Mutating a minibinder against a type VI secretion protein

The starting design is a 77-residue minibinder that lays its first strand alongside a strand of its target, a type VI secretion protein. All structures and outcomes here come from prediction rather than measurement, so real binding may differ.

Target sequence: MKRLSLTLFCLLMPAAASAQLAPVPSFDDPRMQTIVYQPNMPVRLVVFPRASLKLMFHPGEHITRVVVSDGAAFTAAVLERSDAIELAPMRNGASATMKVETDQRSYTFELQTGEGLAAAYLVRFVPGETVAVSAAAPAPDAPLISYRLQGDRTVRPDRLYDDGTRTFIEWSRNRALPAVFGIGPGGSEEVVAGYMRDDVFVIDRIYNELVFRFDKERATARRESKPS

Starting binder: NEKVIAVLGKNTFSLEQDGEEKEVTAIQYKEDDSYFLDFEVTDKDGKTKEFRKELDPGVSKVSSQKEMKKIVQEALQ

This is the structural model for those sequences.
């Protein structure tokens, strides 16, 4: 007799991977976060329960229209200079989508309520390189380069590797994201342009050294030139 | 329950109140079927106060700084 459970296909379809940008905590204050704009990439915003988040747009950029998918879940107020939005959840666990049009570009935000390190009081768009965003995972046969991790274990990623064109940083869902910086050609820290895909932070660039920061804790990752 | 906010205009100007010159930053917007003017008044010490004024039905835009200034002055009485 054929098993009856096999005639019912369990469609365990993997959720389609969706890319979204995650603001990066600033060096001095993890609740003040920054993000580099990427076209067609939703931005994830996490607001503390019973608090608000100020979202600041680029200098000289002015808001023309705001649409919140559920105004009963999140309030949005355009501030008087038209360059910022104040956001607040109306209940614990609230979520919504917000679309913002400005005189320069269009934005999509995924609004969430939470208390982890992703939660912020201030998120600011900063100038930076806009890069082509790829949703693709590494090729199965691509050679992977490892990194030597040093420093505070609380800010080290679970996995860190690259495929020669993109850097992949894996964080557990129960850990907050530290600030991520790359060491630029002049040896100074610079904000990385990256995005989240299924708890993997992806940078469409290779740095020889990365720095992770949260509060006073610091860790570094130095790219290994070849496996040994 | 979708919420839509459309920004219709903004302005920054000086206003005299009680012998003191104050800075006003104002934004005009439509929310749902109503029109509003929100403004922030900053005194000489840098202290701010925020106000919200619903505009009369049928007013779709306050078209000049003079009109906006008059509305703000009346709201501050």
């Amino acid at each position: 007799m054929k098993r009856l459970s096999l005639t019912l296909f369990c469609l365990l379809m993997p959720a389609a991977a969706s890319a979204q940008l995650a603001p990066v905590p600033s060096f001095d204050d993890p609740r003040m976060q920054t993000i580099v704009y990427q076209p067609n990439m939703p931005v994830r915003l996490v607001v503390f329960p019973r608090a608000s988040l100020k979202l600041m747009f680029h200098p000289g950029e002015h808001i023309t229209r705001v649409v919140v998918s559920d105004g009963a879940a999140f309030t949005a107020a355009v501030l008087e200079r038209s360059d910022a939005i104040e956001l607040a959840p109306m209940r614990n666990g609230a979520s919504a989508t917000m679309k913002v049009e400005t005189d320069q570009r269009s934005y999509t935000f995924e609004l969430q309520t939470g208390e982890g390190l992703a939660a912020a009081y201030l998120v600011r768009f900063v100038p930076g390189e806009t890069v082509a965003v790829s949703a693709a995972a590494p090729a199965p046969d691509a050679p992977l380069i490892s990194y030597r991790l040093q420093g505070d274990r609380t800010v080290r990623p679970d996995r860190l590797y690259d495929d020669g064109t993109r850097t992949f940083i894996e964080w557990s869902r129960n850990r907050a994201l530290p600030a991520v910086f790359g060491i630029g050609p002049g040896g100074s820290e610079e904000v990385v342009a990256g995005y989240m895909r299924d708890d993997v932070f992806v940078i469409d660039r290779i740095y020889n050294e990365l720095v992770f920061r949260f509060d006073k804790e610091r860790a570094t990752a130095r790219r290994e030139s070849k496996p040994s | 329950n979708e919420k839509v906010i459309a920004v219709l205009g903004k302005n920054t100007f000086s206003l005299e109140q009680d012998g003191e010159e104050k800075e006003v930053t104002a934004i005009q917007y439509k929310e749902d079927d109503s029109y509003f003017l929100d403004f922030e008044v900053t005194d000489k010490d840098g202290k701010t106060k925020e106000f919200r004024k619903e505009l009369d039905p049928g007013v779709s835009k306050v078209s000049s700084q003079k009109e906006m200034k008059k509305i703000v002055q009346e709201a501050l009485q």

Backbone hydrogen bonds join binder N1, E2, K3, I5 and V7 to target G71, S69, V68, V66 and T64, respectively. On the binder's second strand, T25 and I27 rest against the target stretch from V78 to S82, which is mostly loop. Binder E40 and E50, on the third and fourth strands, lie near target E80 and share its negative charge. Each step mutates the parent, meaning the best design so far, and mutated positions always belong to the binder.

The first step, K to H at position 10, ranks better and becomes the parent. The lysine, on the first strand, simply leans on target H62. Histidine packs against target H62 and S82 and hydrogen bonds to both, suggesting that a compact polar ring suits this polar spot.

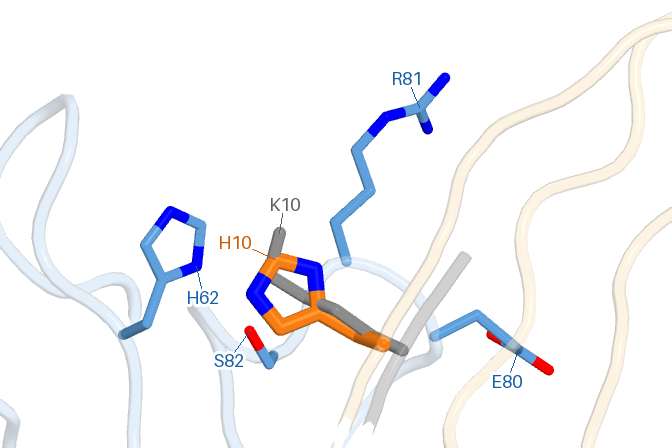
K to H at position 10, with the old side chain in gray, the new one in orange, and target H62, E80, R81 and S82 in blue. These views use one predicted model apiece and draw its polar contacts as dashes; a bond that most other predictions lack is treated as absent in the text.

Changing E to D at position 23 and I to R at position 27 ranks far worse. In the parent, E23 only grazes target R81, while I27 sits against target V78, L79, E80 and S82. The variant cannot be placed reliably on the target. Putting a charge where a hydrophobic side chain packed is a plausible cause, though the two mutations are not separated.

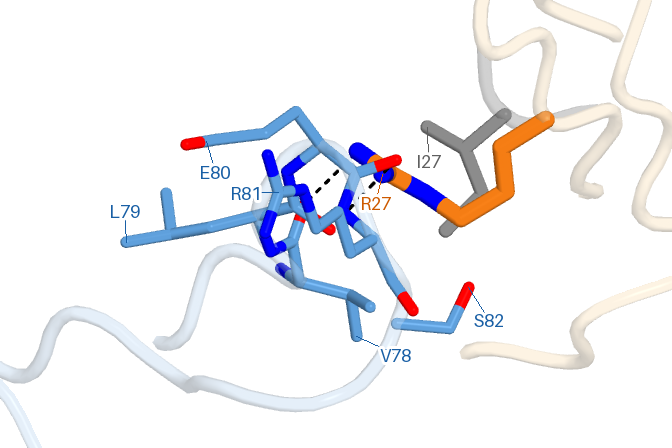
I to R at position 27, beside target V78, L79, E80, R81 and S82.

With K to L at position 3 and T to A at position 25, the design is predicted to bind better, and both mutations carry forward. Leucine keeps the backbone bond to target V68 and adds packing against V68 and A76, while binder E2 settles against target S69. Alanine touches target E80 and R81 as threonine did. The added hydrophobic contact may explain the gain, but either mutation could contribute.

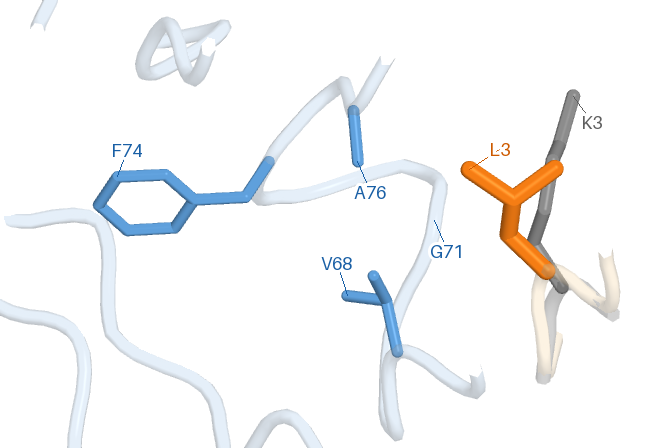
K to L at position 3, with target V68, G71, F74 and A76.

I to L at position 27 leaves the ranking about the same, so the parent stays. Leucine still meets target V78, E80 and S82, though no longer L79. The site seems to accept either shape of this hydrophobic side chain.

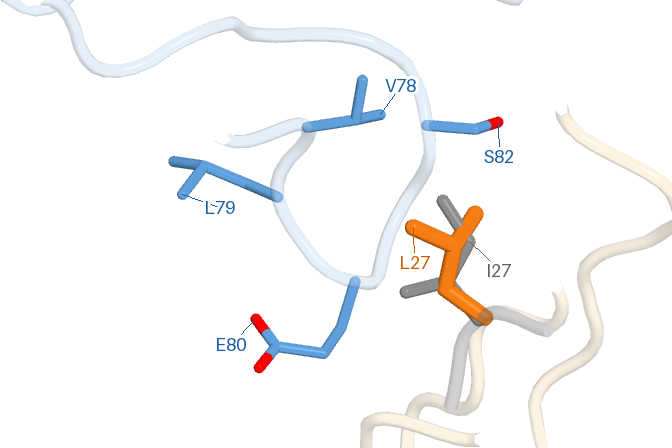
I to L at position 27, near target V78, L79, E80 and S82.

The pairing of I to T at position 5 with D to E at position 38 is expected to reduce affinity. Threonine retains the backbone bond to target V66 but loses isoleucine's contact with V78, and packing by binder E2 and L3 also disappears. At position 38, an aspartate that hardly reached target E80 becomes a glutamate close enough to repel it. Both lost packing and repulsion could matter.

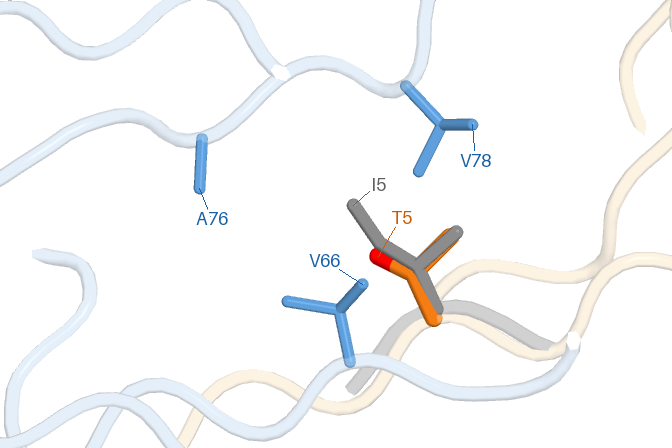
I to T at position 5, with target V66, A76 and V78.

Next come V to R at position 7 and E to R at position 40, which together rank far worse. Binder V7 had nestled against target I63, T64 and V78, bonding to the T64 backbone, and binder E40 had rested on target E80. No dependable bound arrangement emerges for the variant. Arginine at 40 could in principle attract E80, but a long charged chain in valine's place may disrupt the strand pairing.

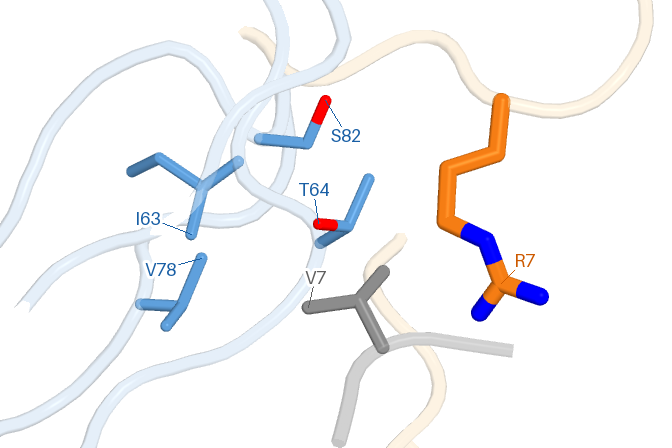
V to R at position 7, with the variant overlaid on the parent's pose beside target I63, T64, V78 and S82.

A to D at position 6 ranks about level with the parent and is not kept. Alanine scarcely contacts target T64, whereas aspartate lies against target R65 and forms a salt bridge. The new contact brings no clear benefit, perhaps because charged groups must give up favorable interactions with water to pair.

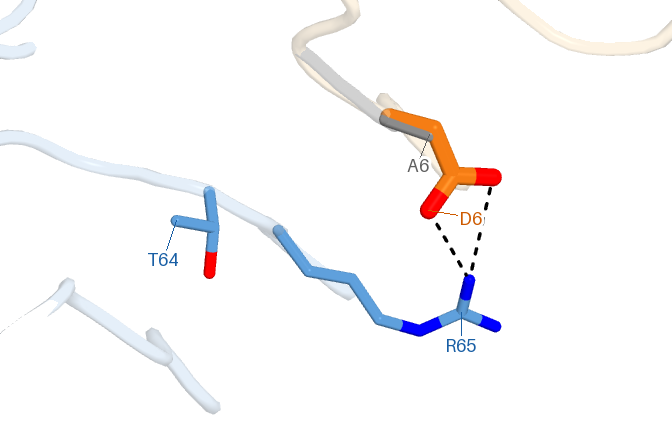
A to D at position 6, next to target T64 and R65.

Combining L to V at position 3, A to K at position 6 and F to L at position 39 gives a design predicted to bind worse. The shorter valine holds the backbone bond but no longer packs against target V68 and A76. Positions 6 and 39 remain at the margins of the interface. Binder E2 also loses its packing with target S69, and binder H10 its hydrogen bond to target H62, so the cost may be spread along the strand.

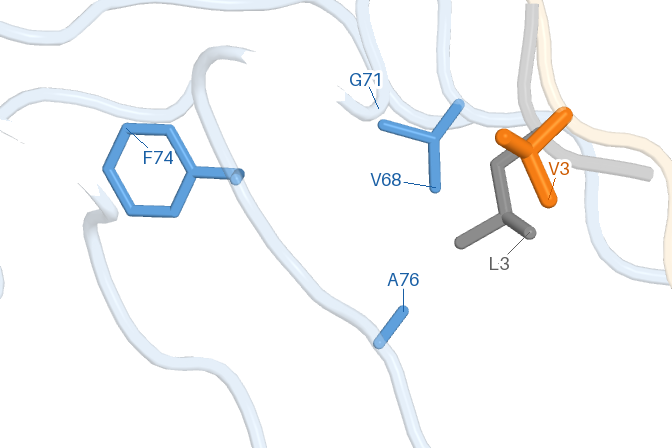
L to V at position 3, with target V68, G71, F74 and A76.

Predicted binding is essentially unchanged by E to Y at position 2 with F to W at position 39, and the parent stands. Tyrosine, in the binder's opening loop, touches target V67 and S69 just as glutamate did. Tryptophan, like phenylalanine, only brushes target E80. Neither larger side chain finds a new partner.

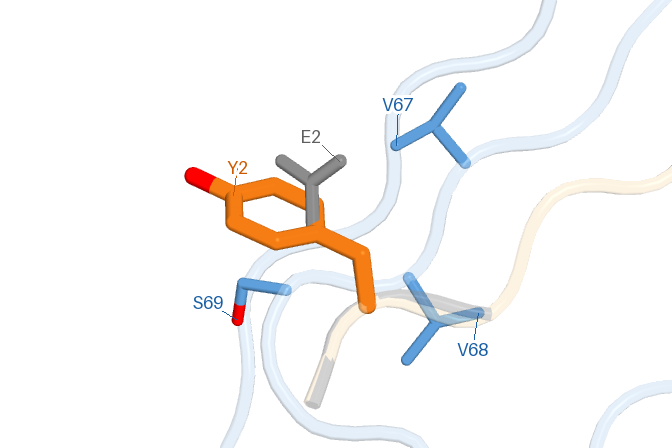
E to Y at position 2, alongside target V67, V68 and S69.

A step on the second strand makes E to R at position 23, A to F at position 26 and I to Y at position 27, and it ranks far worse. Of the original residues, only I27 had substantial contact, with target V78, L79, E80 and S82. The variant's placement is too uncertain to read new contacts from. Tyrosine may be too bulky here, although the other mutations could share the blame.

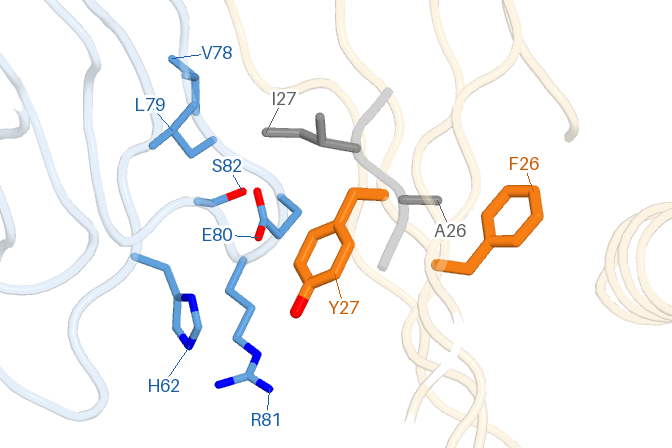
I to Y at position 27 and A to F at position 26, with target H62, V78, L79, E80, R81 and S82.

Together, A to D at position 6, I to L at position 27 and E to R at position 50 are expected to enhance affinity, and all three enter the parent. D6 again forms its salt bridge with target R65, L27 covers target V78, E80 and S82, and binder I5 gains packing against target V66. R50 replaces a like-charge encounter with target E80 by a salt bridge. Since the first two mutations each made little difference alone, the charge reversal is the likeliest source of the gain, though it may depend on its companions.

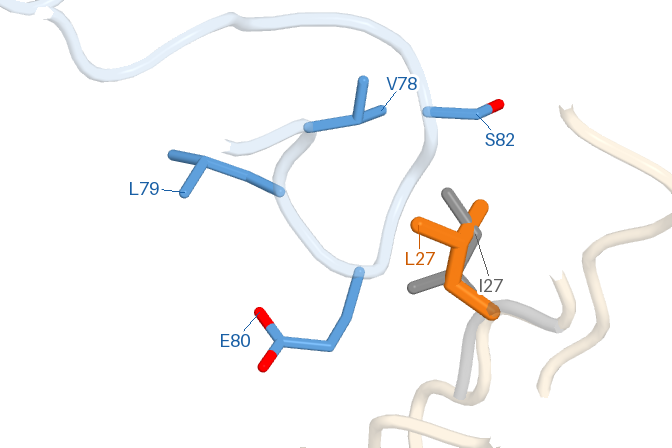
I to L at position 27, shown with target V78, L79, E80 and S82.

I to E at position 5 is predicted to bind far worse. Isoleucine had bonded to the backbone of target V66 and packed against V66 and V78; with glutamate, no trustworthy complex is found. This lone mutation shows how sensitive the position is, probably because a carboxylate is costly to bury against valines.

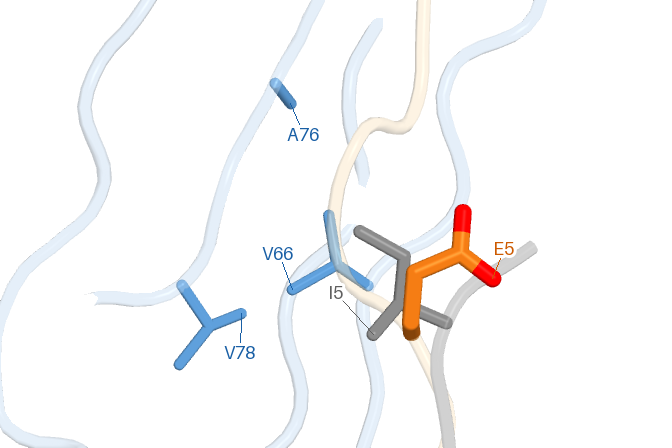
I to E at position 5, with the variant overlaid on the parent's pose beside target V66, A76 and V78.

The step with D to E at position 6, D to Y at position 38 and E to D at position 40 ranks far worse. E6 preserves the salt bridge to target R65 but not the packing. Y38 trades a negative charge near target E80 for contact with L79 and E80, while D40 still presses an acid against E80. Binder I5 loses its packing with target V66 and V78, an indirect effect that may outweigh any local gain.

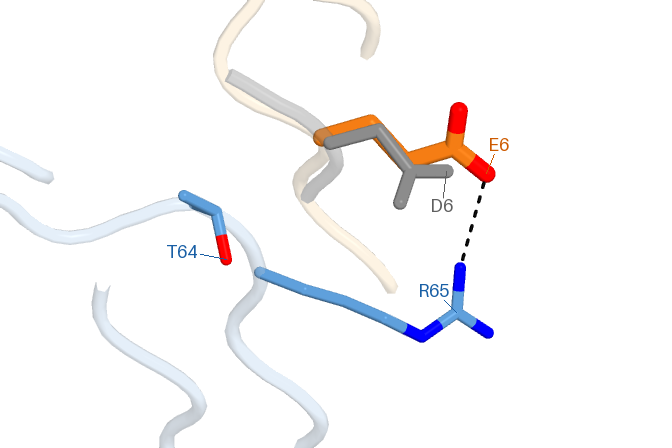
D to E at position 6, next to target T64 and R65.

D to G at position 32 and K to N at position 47 make no appreciable difference to the ranking and are not carried forward. These sites, in a loop and on the fourth strand, have no consistent target contact before or after. Binder L3 picks up contact with target T75, with no evident benefit.

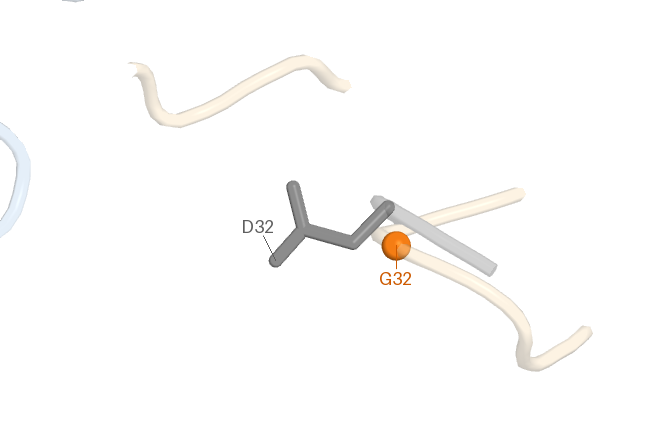
D to G at position 32, with no target residue near enough to draw.

Affinity is expected to fall with L to V at position 3, A to W at position 26 and F to Y at position 39. Valine again gives up packing against target V68 and A76, and the new aromatic residues merely skim target E80, like those they replace. Binder D38 gains contact with E80, but binder E2, I5 and D6 each lose packing. The repeat suggests that valine is too short at position 3, though neither step tests it alone.

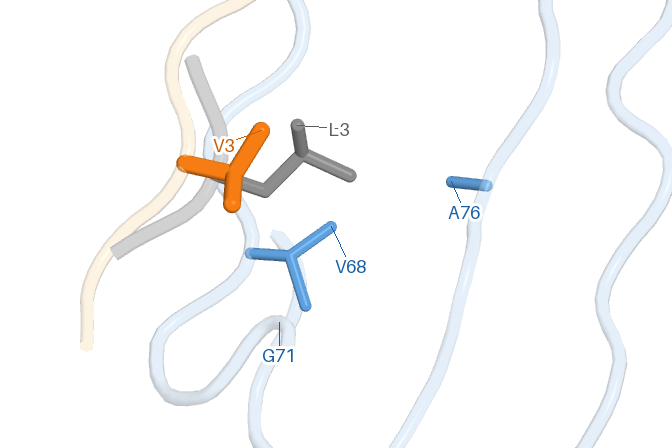
L to V at position 3, near target V68, G71 and A76.

D to N at position 38 ranks on a par with the parent, which is retained. The neutral amide rests against target E80 and removes a like charge, while binder I5 loses packing with target V66. These effects may cancel, or the repulsion may have been mild.

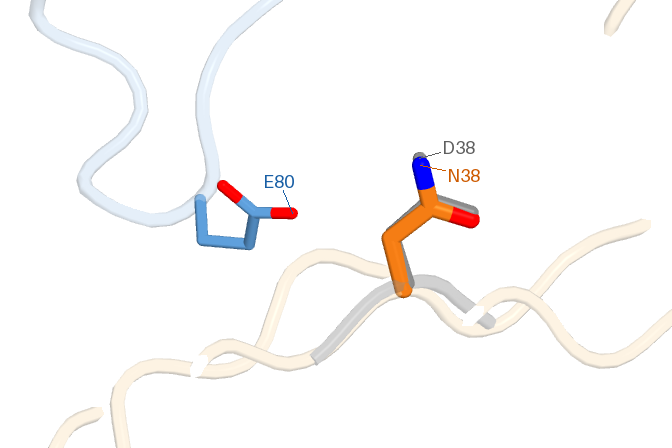
D to N at position 38, beside target E80.

Mutating L to M at position 3 and E to Y at position 40 is expected to reduce affinity greatly. Methionine keeps leucine's contacts and adds target T75, and tyrosine touches target E80 without glutamate's charge. These local contacts do not explain the drop. It may instead reflect packing lost elsewhere, between binder E2, I5 and H10 and target S69, V78 and S82, respectively.

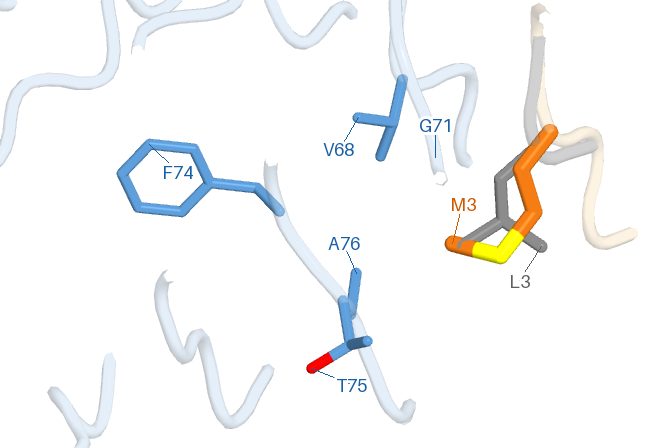
L to M at position 3, with target V68, G71, F74, T75 and A76.

The best design overall carries L3, D6, H10, A25, L27 and R50. It ranks far better than the start, and its interface is predicted with confidence.

Final binder: NELVIDVLGHNTFSLEQDGEEKEVAALQYKEDDSYFLDFEVTDKDGKTKRFRKELDPGVSKVSSQKEMKKIVQEALQ

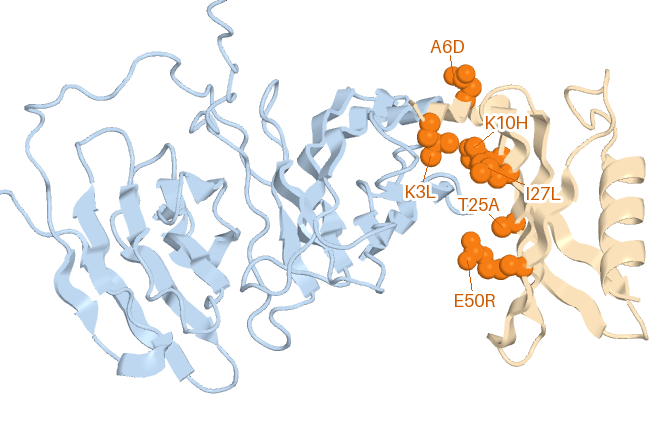
The whole final complex, with the target in pale blue, the binder in pale orange, and side chains that differ from the start as orange spheres.

Against this target, the predictions favor a binder strand that pairs with the backbone of target T64, V66 and V68 and presents hydrophobic side chains at alternating positions. Leucine at 3 reaches target V68 and A76, isoleucine at 5 meets V66 and V78, and valine at 7 sits against I63, T64 and V78. Either leucine or isoleucine at binder position 27 extends this patch. Around it, the favored residues are histidine at 10, facing target H62 and S82, and arginine at 50, facing target E80, the latter tested only in combination. Aspartate at 6 pairs with target R65 but offers little alone.

The predictions argue against charge in the hydrophobic patch, most directly at binder position 5 and, from combined mutations, at 7 and 27. Variants with shorter side chains at 3 or 5, or tyrosine at 27, also rank worse. Binder E40 is safest left in place despite its charge, since every variant replacing it ranks far worse, although each has other mutations too. A new contact appears worth having only if the packing along the paired strand survives.